Designing a minibinder against MSS4

A protein surface that mixes oily side chains with charges and exposed backbone poses a chemical problem: a binder has to cover the nonpolar parts while giving partners to the polar groups it takes away from water. The site studied here was such a surface, on the guanine nucleotide exchange factor MSS4 from Pancrustacea. All structures were computed, and each change in binding reflects a prediction model's assessment of the interface, not a measurement.

The target sequence, possibly one domain of the protein, was: MPDCSENYENEISEGHNVRSIKCKFCNSIILKPSVASFTTVQFQLPLMKQTGGTNHPETEELSLFWMVTDMLMFENVGFSNTVGNNKYLTCADCEAGPIGYYDLSSKKSYVALSRVKHC

The starting binder, 91 residues long, was: QERKERELEIRDEEGLYRIKIYRNENGKIVVMMAVEEKGKYYPYVFVFRADNAEREVEEFRRELREEARMAEEAIEAILEFFREFLREEAQ

Predicted complex (target, then binder):
């Protein structure tokens, strides 16, 4: 029986996600089990907003991410226009986001553990 | 049980195009397209409501031409792939 865990230790096995990673709002699958690699990187990610294009989006620093090296490993992820060296990730179905970022230099995508549910 | 998922790879002088298409949990059709050209990587994602196949094909053509700025030959190959997926979903 899948539970959405508040504790991430049980979500990581041998560096990979044990359970599906899903949108917090619409249940769409973002990543299937075992697809992503857990990583620790520091990134200032804009706060989640329902309206894009507002004035000064605030950010928060996050450090716990699911990383993938190929966008086709995603299920329901959308990519924003480029902002600096990044694109932001959203749920492709309901457009909620940002749930993470894509680094143009490394070509790696990062989904913040705190911005999704694990179930 | 298992969601139908189709993949296509097109390689030409301009680059490599990798496409994945499936119907998601909410009944929408998702097309994910990774384009690699001249050392750069362009992720594109398109989401369609699959209740009018001909309108969906024409909308997809417009997006491939205008947003992805693809050559007509690649567009037609991808559209044929999309049409085949739609036919299989209708069975």
């Amino acid at each position: 029986m899948p539970d959405c865990s508040e504790n991430y230790e049980n979500e990581i096995s041998e560096g990979h996600n044990v359970r599906s990673i899903k949108c917090k709002f619409c249940n769409s699958i973002i990543l299937k089990p075992s697809v992503a690699s857990f990583t620790t990187v520091q990134f200032q990610l804009p706060l989640m907003k329902q309206t894009g294009g507002t004035n000064h989006p605030e950010t928060e620093e996050l450090s716990l991410f699911w990383m993938v090296t190929d966008m086709l490993m995603f299920e329901n992820v959308g990519f924003s226009n480029t902002v600096g060296n990044n694109k932001y990730l959203t749920c492709a179905d309901c457009e909620a986001g940002p749930i993470g970022y894509y680094d143009l230099s490394s070509k790696k995508s990062y989904v913040a553990l705190s911005r999704v549910k694990h179930c | 049980q298992e969601r139908k998922e189709r993949e296509l790879e097109i390689r030409d002088e301009e680059g490599l195009y990798r496409i994945k298409i499936y119907r998601n949990e909410n009944g929408k059709i998702v097309v994910m397209m990774a384009v690699e050209e001249k050392g750069k990587y362009y992720p594109y994602v398109f989401v369609f409501r699959a209740d009018n196949a001909e309108r969906e094909v024409e909308e997809f053509r417009r997006e491939l031409r205008e947003e992805a700025r693809m050559a007509e030959e690649a567009i037609e190959a991808i559209l044929e792939f999309f049409r085949e997926f739609l036919r299989e979903e209708a069975q």

The binder faced the target with strands 2, 3 and 4 and nearby loops. Strand 2 lay along target residues L72 to N76, strand 3 met target M71, F74 and D93, and strand 4 reached target M71, F79, A92, Y102 and K107. Each variant was made from the best design so far and compared with it. Substitutions always refer to the binder.

With K4N, Y41L and V47T, predicted binding was essentially unchanged. On strand 4, Y41 had hydrogen-bonded to the backbone of target M71 and rested against target M71, Y102 and K107. Leucine lost that bond but still touched M71 and K107, and its backbone bonded to target Y102 and L104, perhaps in compensation. T47 gave up contact with target A92, and loop position 4 had no lasting contact either way. The starting design was kept.

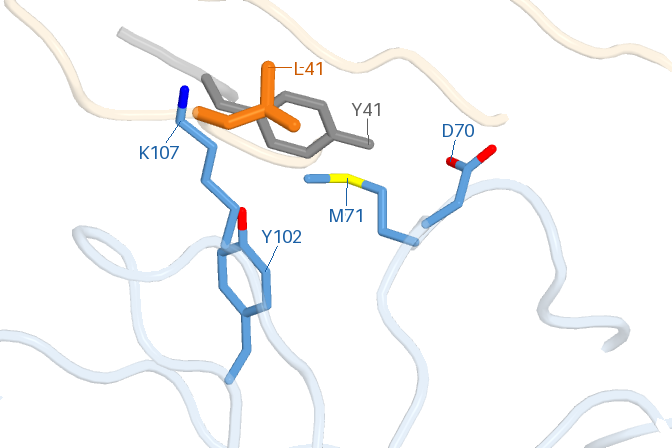
Y41L beside target D70, M71, Y102 and K107, with the old side chain in gray, the new one in orange and the target's residues in blue. Only one of the repeated predictions is pictured each time, with dashes for its possible hydrogen bonds; the description keeps to bonds found in a majority of the models.

The pair E5Q and P43A greatly reduced predicted binding. The variant could not be placed reliably, so only the old contacts offered clues. Binder E5 had sat in a loop near the like charge of target E75, which made neutralizing it look harmless. P43 on strand 4 had nestled against target M71, F79 and K87, and shrinking its ring seemed the likelier cost.

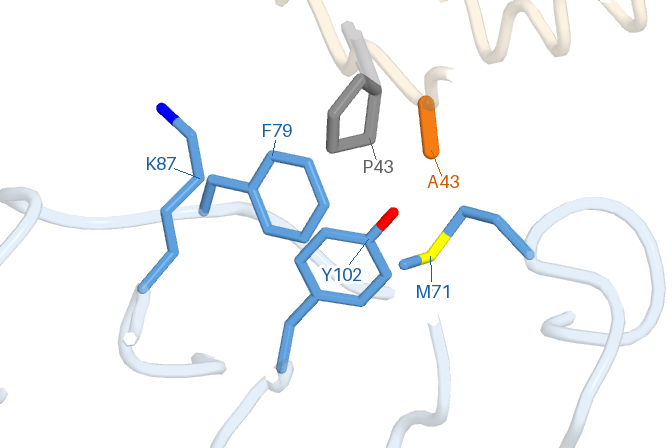
P43A with target M71, F79, K87 and Y102.

Together, K20Q and K28E were predicted to be very harmful, and left the binding position uncertain. K20 on strand 2 had formed a salt bridge with target E75 and hydrogen bonds to the backbone of target L72 and F74. K28 on strand 3 had paired with target D93. The substitutions removed both positive charges and probably set one acid against another.

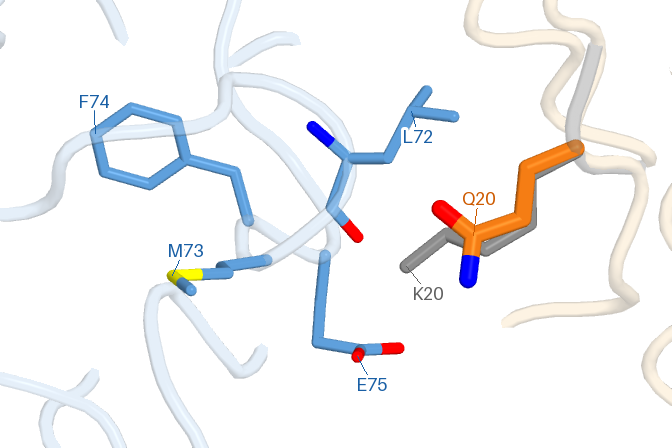
K20Q near target L72, M73, F74 and E75, with the variant superimposed on the earlier design's pose.

Combining Q1S, K4N and E56D improved predicted binding. None of these positions, two in the opening loop and one in helix 1, held a lasting contact with the target before or after. Binder V45 gained contact with target V77, but the contacts did not explain how the substitutions helped. This became the best design so far.

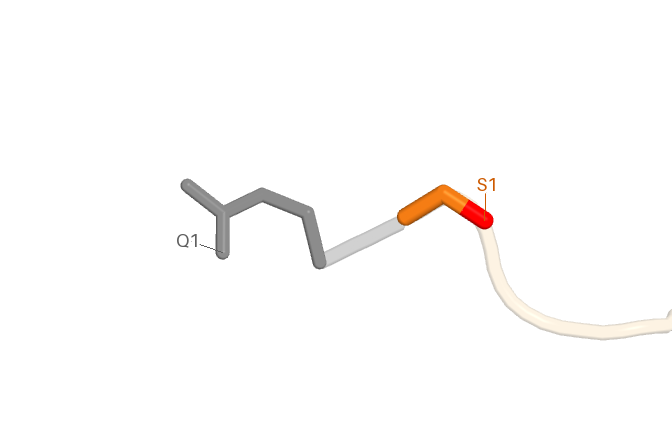
Q1S, with no target residue near enough to be drawn.

Predicted binding fell sharply with Y44G and V45E, and no dependable complex emerged. V45 on strand 4 had lain against target V77 and F79, nonpolar neighbors ill suited to a charged glutamate. Binder Y44 had only grazed target M71, but glycine tends to destabilize strands, so either change could have been responsible.

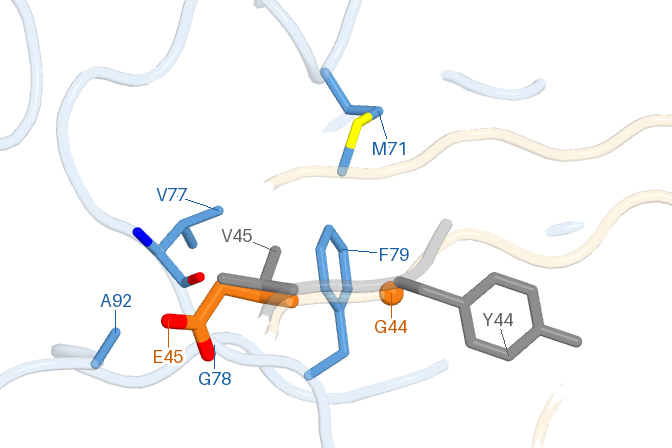
V45E and Y44G with target M71, V77, G78, F79 and A92.

A variant carrying E25S and V45M had greatly reduced predicted binding. In its loop, binder E25 had leaned on target I29 and hydrogen-bonded to that residue's backbone and to target N76; the shorter serine merely brushed target S28. Binder M45 touched target A92 instead of V77 and F79, suggesting that a long side chain fitted poorly where valine had been.

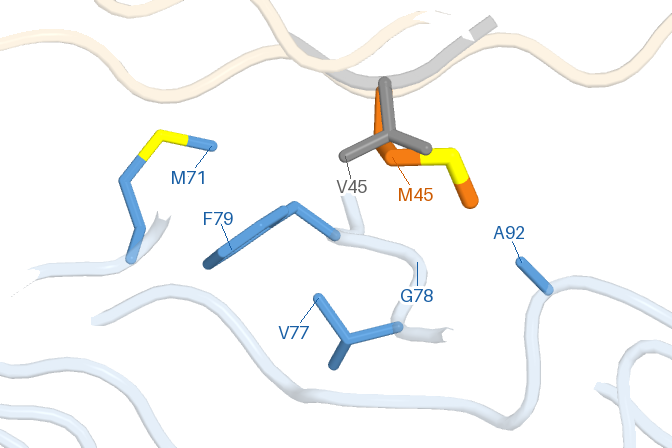
V45M among target M71, V77, G78, F79 and A92.

The substitutions I10R and Y44L were predicted to be harmful. Position 10 on strand 1 made no lasting target contact, and position 44 only skimmed target M71 with either side chain. Elsewhere, binder M32 lost target M71 and binder V45 lost target V77, despite a new salt bridge from binder R49 to target E95. The effect may have been indirect, through the shape of the sheet.

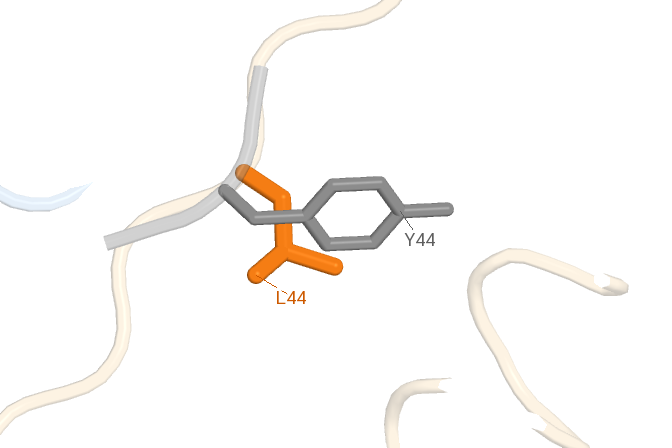
Y44L, with no target residue within drawing range.

When E25P was paired with Y41L, predicted binding was much reduced. Proline, which has no polar side-chain group, lost the hydrogen bonds to target I29 and N76. Binder L41 kept contact with target K107 and bonded through its backbone to target Y102, but left target M71. Since Y41L had been tolerated in other company, suspicion fell mainly on position 25.

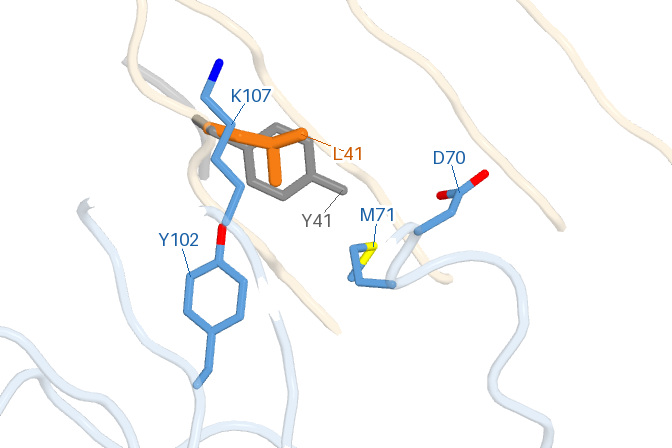
Y41L alongside target D70, M71, Y102 and K107.

Introducing N24L and M32W was predicted to be very harmful, and the model found no convincing placement. N24 on strand 2 had hydrogen-bonded to target N76 and D93, which a leucine side chain cannot do. M32 on strand 3 had fitted against target M71, F74 and E75, where a large, rigid tryptophan may have lacked room.

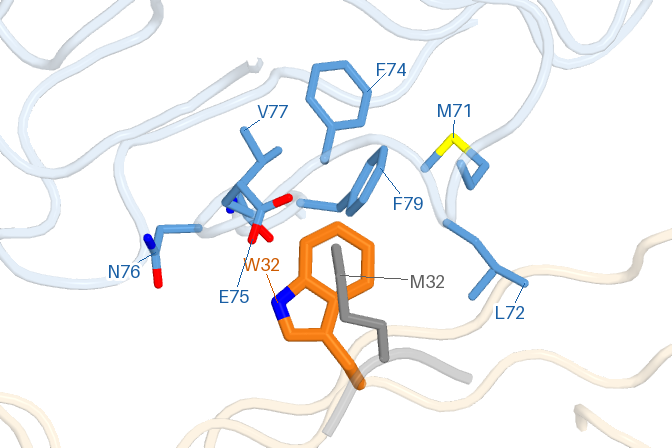
M32W with target M71, L72, F74, E75, N76, V77 and F79.

With K28S and Y41N, predicted binding dropped steeply. The short, neutral serine lost every contact that binder K28 had made with target D93, including the salt bridge. Binder N41 left target M71 but met target Y102 and K107 much as leucine had. That resemblance pointed toward the missing lysine, although the two effects were not separated.

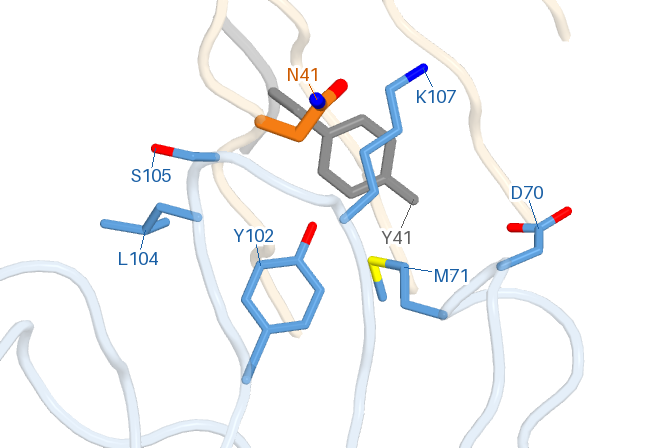
Y41N near target D70, M71, Y102, L104, S105 and K107.

The combination of R3F and E25L strongly reduced predicted binding. Binder R3 had formed a salt bridge with target E75, though near the like charge of target K32, and binder E25 had bonded to target I29 and N76. Neither nonpolar replacement held a contact, suggesting that this edge of the site needed polar partners more than oily bulk.

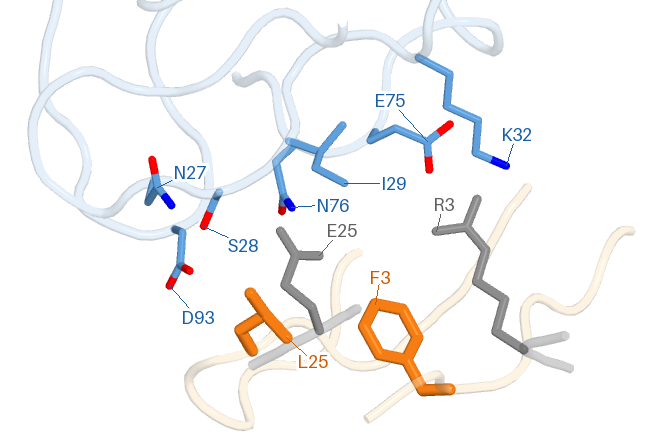
E25L and R3F with target N27, S28, I29, K32, E75, N76 and D93.

Making M33G and P43A together was predicted to be very harmful. Binder A43 retained target M71 but lost F79 and K87, while binder A34 lost its contact with that same methionine and Y41 its hydrogen bond there. Position 33 on strand 3 was marginal to the interface in both forms, though glycine may have loosened the sheet.

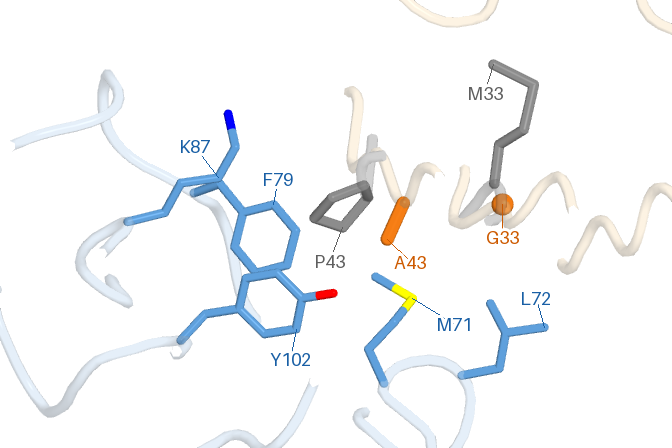
P43A and M33G with target M71, L72, F79, K87 and Y102.

For R18I, N24Q and V30L, predicted binding was greatly reduced and the complex was uncertain. R18 on strand 2 had paired with target D70 and lain against target L72; isoleucine could not supply the charge. Glutamine at 24 may have been too long to bridge target N76 and D93. V30 on strand 3 had hardly reached target E75 and N76.

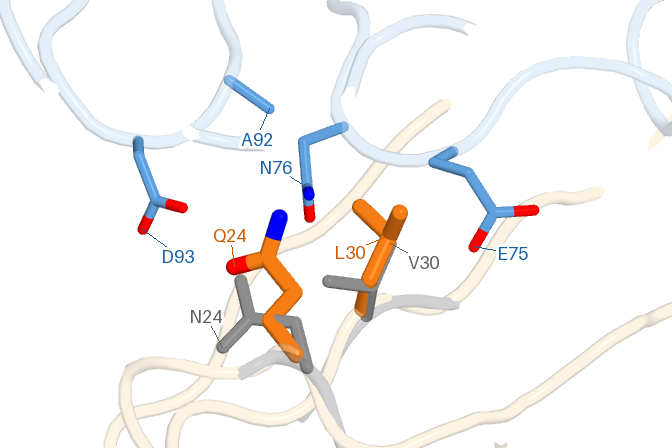
N24Q and V30L near target E75, N76, A92 and D93, with the variant overlaid on the earlier design's pose.

R18K with P43R also brought a large reduction in predicted binding, without a trustworthy placement. Lysine preserved the charge that had faced target D70, though with less reach. Arginine at 43 was the more drastic change, putting a long cation where proline had met nonpolar target M71 and F79 and positive target K87.

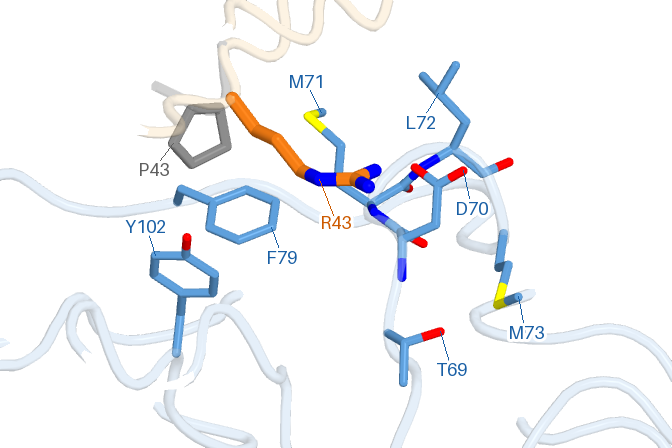
P43R near target T69, D70, M71, L72, M73, F79 and Y102, with the variant superimposed on the earlier design's pose.

Pairing Y41L with V45T was predicted to be helpful. Threonine has valine's branched shape plus a hydroxyl, and binder T45 hydrogen-bonded to the backbone of target V77 while touching target V77 and G78, no longer F79. Binder L41 again exchanged target M71 for a backbone bond to target Y102, and binder Y42 gained target L104. The new bond at 45 was a plausible benefit, but was never tested alone. Both substitutions entered the best design so far, even though binder K20 lost its salt bridge to target E75.

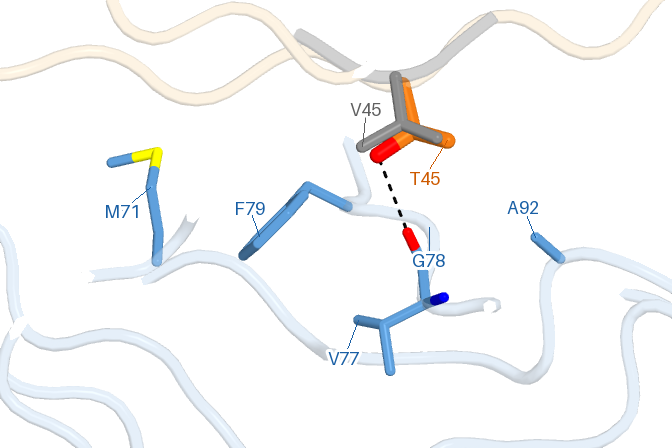
V45T with target M71, V77, G78, F79 and A92.

With M32L and E76D, predicted binding was improved. Binder L32 rested on target L72 and F74, where methionine had touched M71 and F74, so a compact nonpolar side chain appeared to suit this patch. Binder Y22 also gained a hydrogen bond to target N76. Binder position 76, in helix 2, made no lasting contact, although an indirect contribution could not be excluded. Both changes were carried forward.

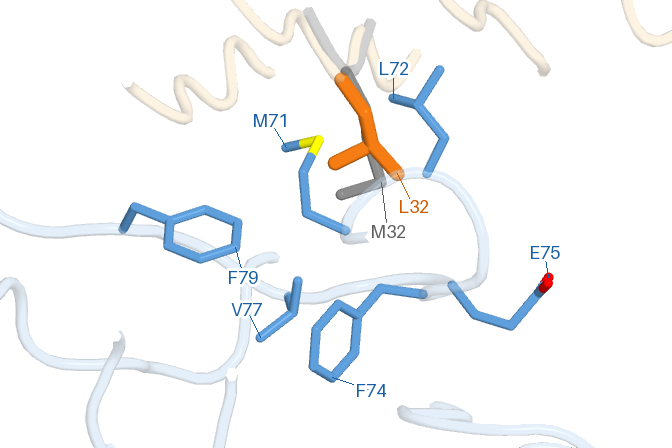
M32L among target M71, L72, F74, E75, V77 and F79.

The set R3A, K40M and V47I reduced predicted binding. On strand 4, M40 and I47 turned glancing contacts into firmer ones with target L104 and A92, respectively. However, binder A3 lost the salt bridge to target E75, binder N24 stopped packing against target N76, and binder T45 against target V77. These losses apparently outweighed the added nonpolar contact.

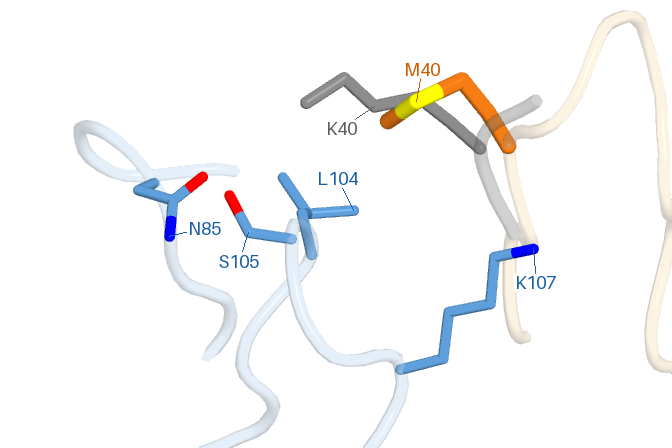
K40M beside target N85, L104, S105 and K107.

G39F together with P43A was predicted to be harmful. The backbone of binder G39, in a loop, had hydrogen-bonded to target K107; phenylalanine lost that bond and only brushed the surface, perhaps because the loop needed glycine's flexibility. Binder A43 kept target M71, F79 and Y102 and met K87 through a backbone bond instead. New hydrogen bonds from binder K40, L41 and T45 did not make up the difference.

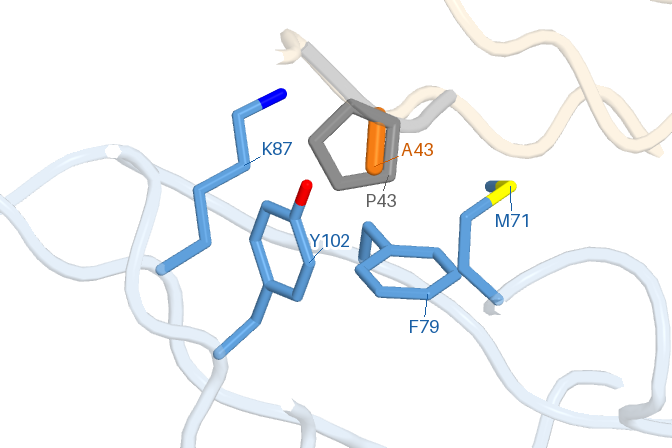
P43A beside target M71, F79, K87 and Y102.

Predicted binding was reduced by Y22T and Y44L. Y22 on strand 2 had lain over target E75 and hydrogen-bonded to the backbone of E75 and N76 and to the N76 side chain. Threonine, probably too short, scarcely reached E75. Binder L44 had no lasting contact, while binder R3 lost its salt bridge and binder L32 slid from target F74 to F79.

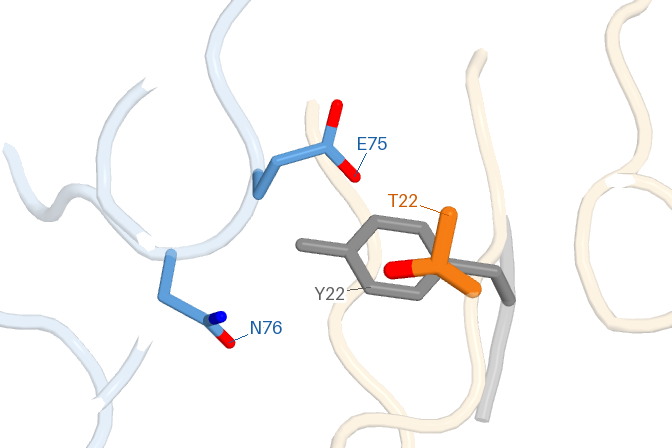
Y22T with target E75 and N76.

The best design overall carried Q1S, K4N, M32L, Y41L, V45T, E56D and E76D. Its predicted binding was greatly improved over the start, and its interface was modelled with confidence.

Its sequence was: SERNERELEIRDEEGLYRIKIYRNENGKIVVLMAVEEKGKLYPYTFVFRADNAERDVEEFRRELREEARMAEEAIDAILEFFREFLREEAQ

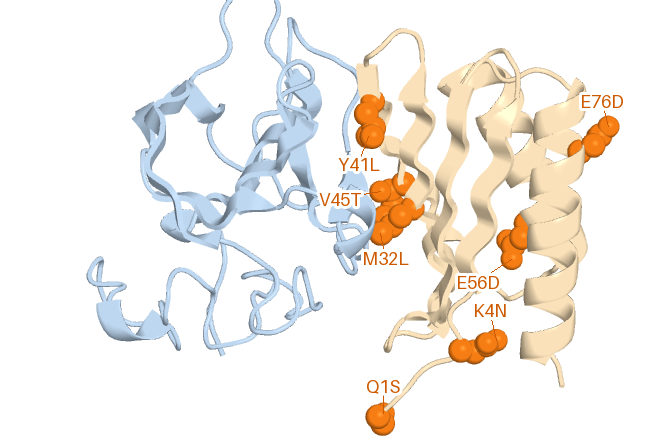
The whole final complex, with the target in pale blue, the binder in pale orange and side chains that differ from the start as orange spheres.

Because substitutions always came in groups, the lessons for single positions remained inferences. The predictions favored a compact nonpolar core, with binder L32 on target L72 and F74, A34 on target M71, and P43 against target M71, F79, K87 and Y102. Next to it they favored a small, branched hydrogen-bond donor, binder T45, facing the backbone of target V77, and accepted leucine at 41 beside target Y102 and K107.

Around that core, the predictions favored polar side chains of matching charge and reach: binder R3 for target E75, R18 for target D70, K28 for target D93, K20 and Y22 for the target backbone from L72 to N76, and N24 between target N76 and D93. Every variant that replaced binder E25, Y44 or P43 had reduced predicted binding, although the first two were not among the main final contacts. The predictions argued against glycine in the strands, bulk or charge at 32, 43 and 45, a large residue in place of G39, and trading the rim's hydrogen bonds and salt bridges for extra nonpolar surface.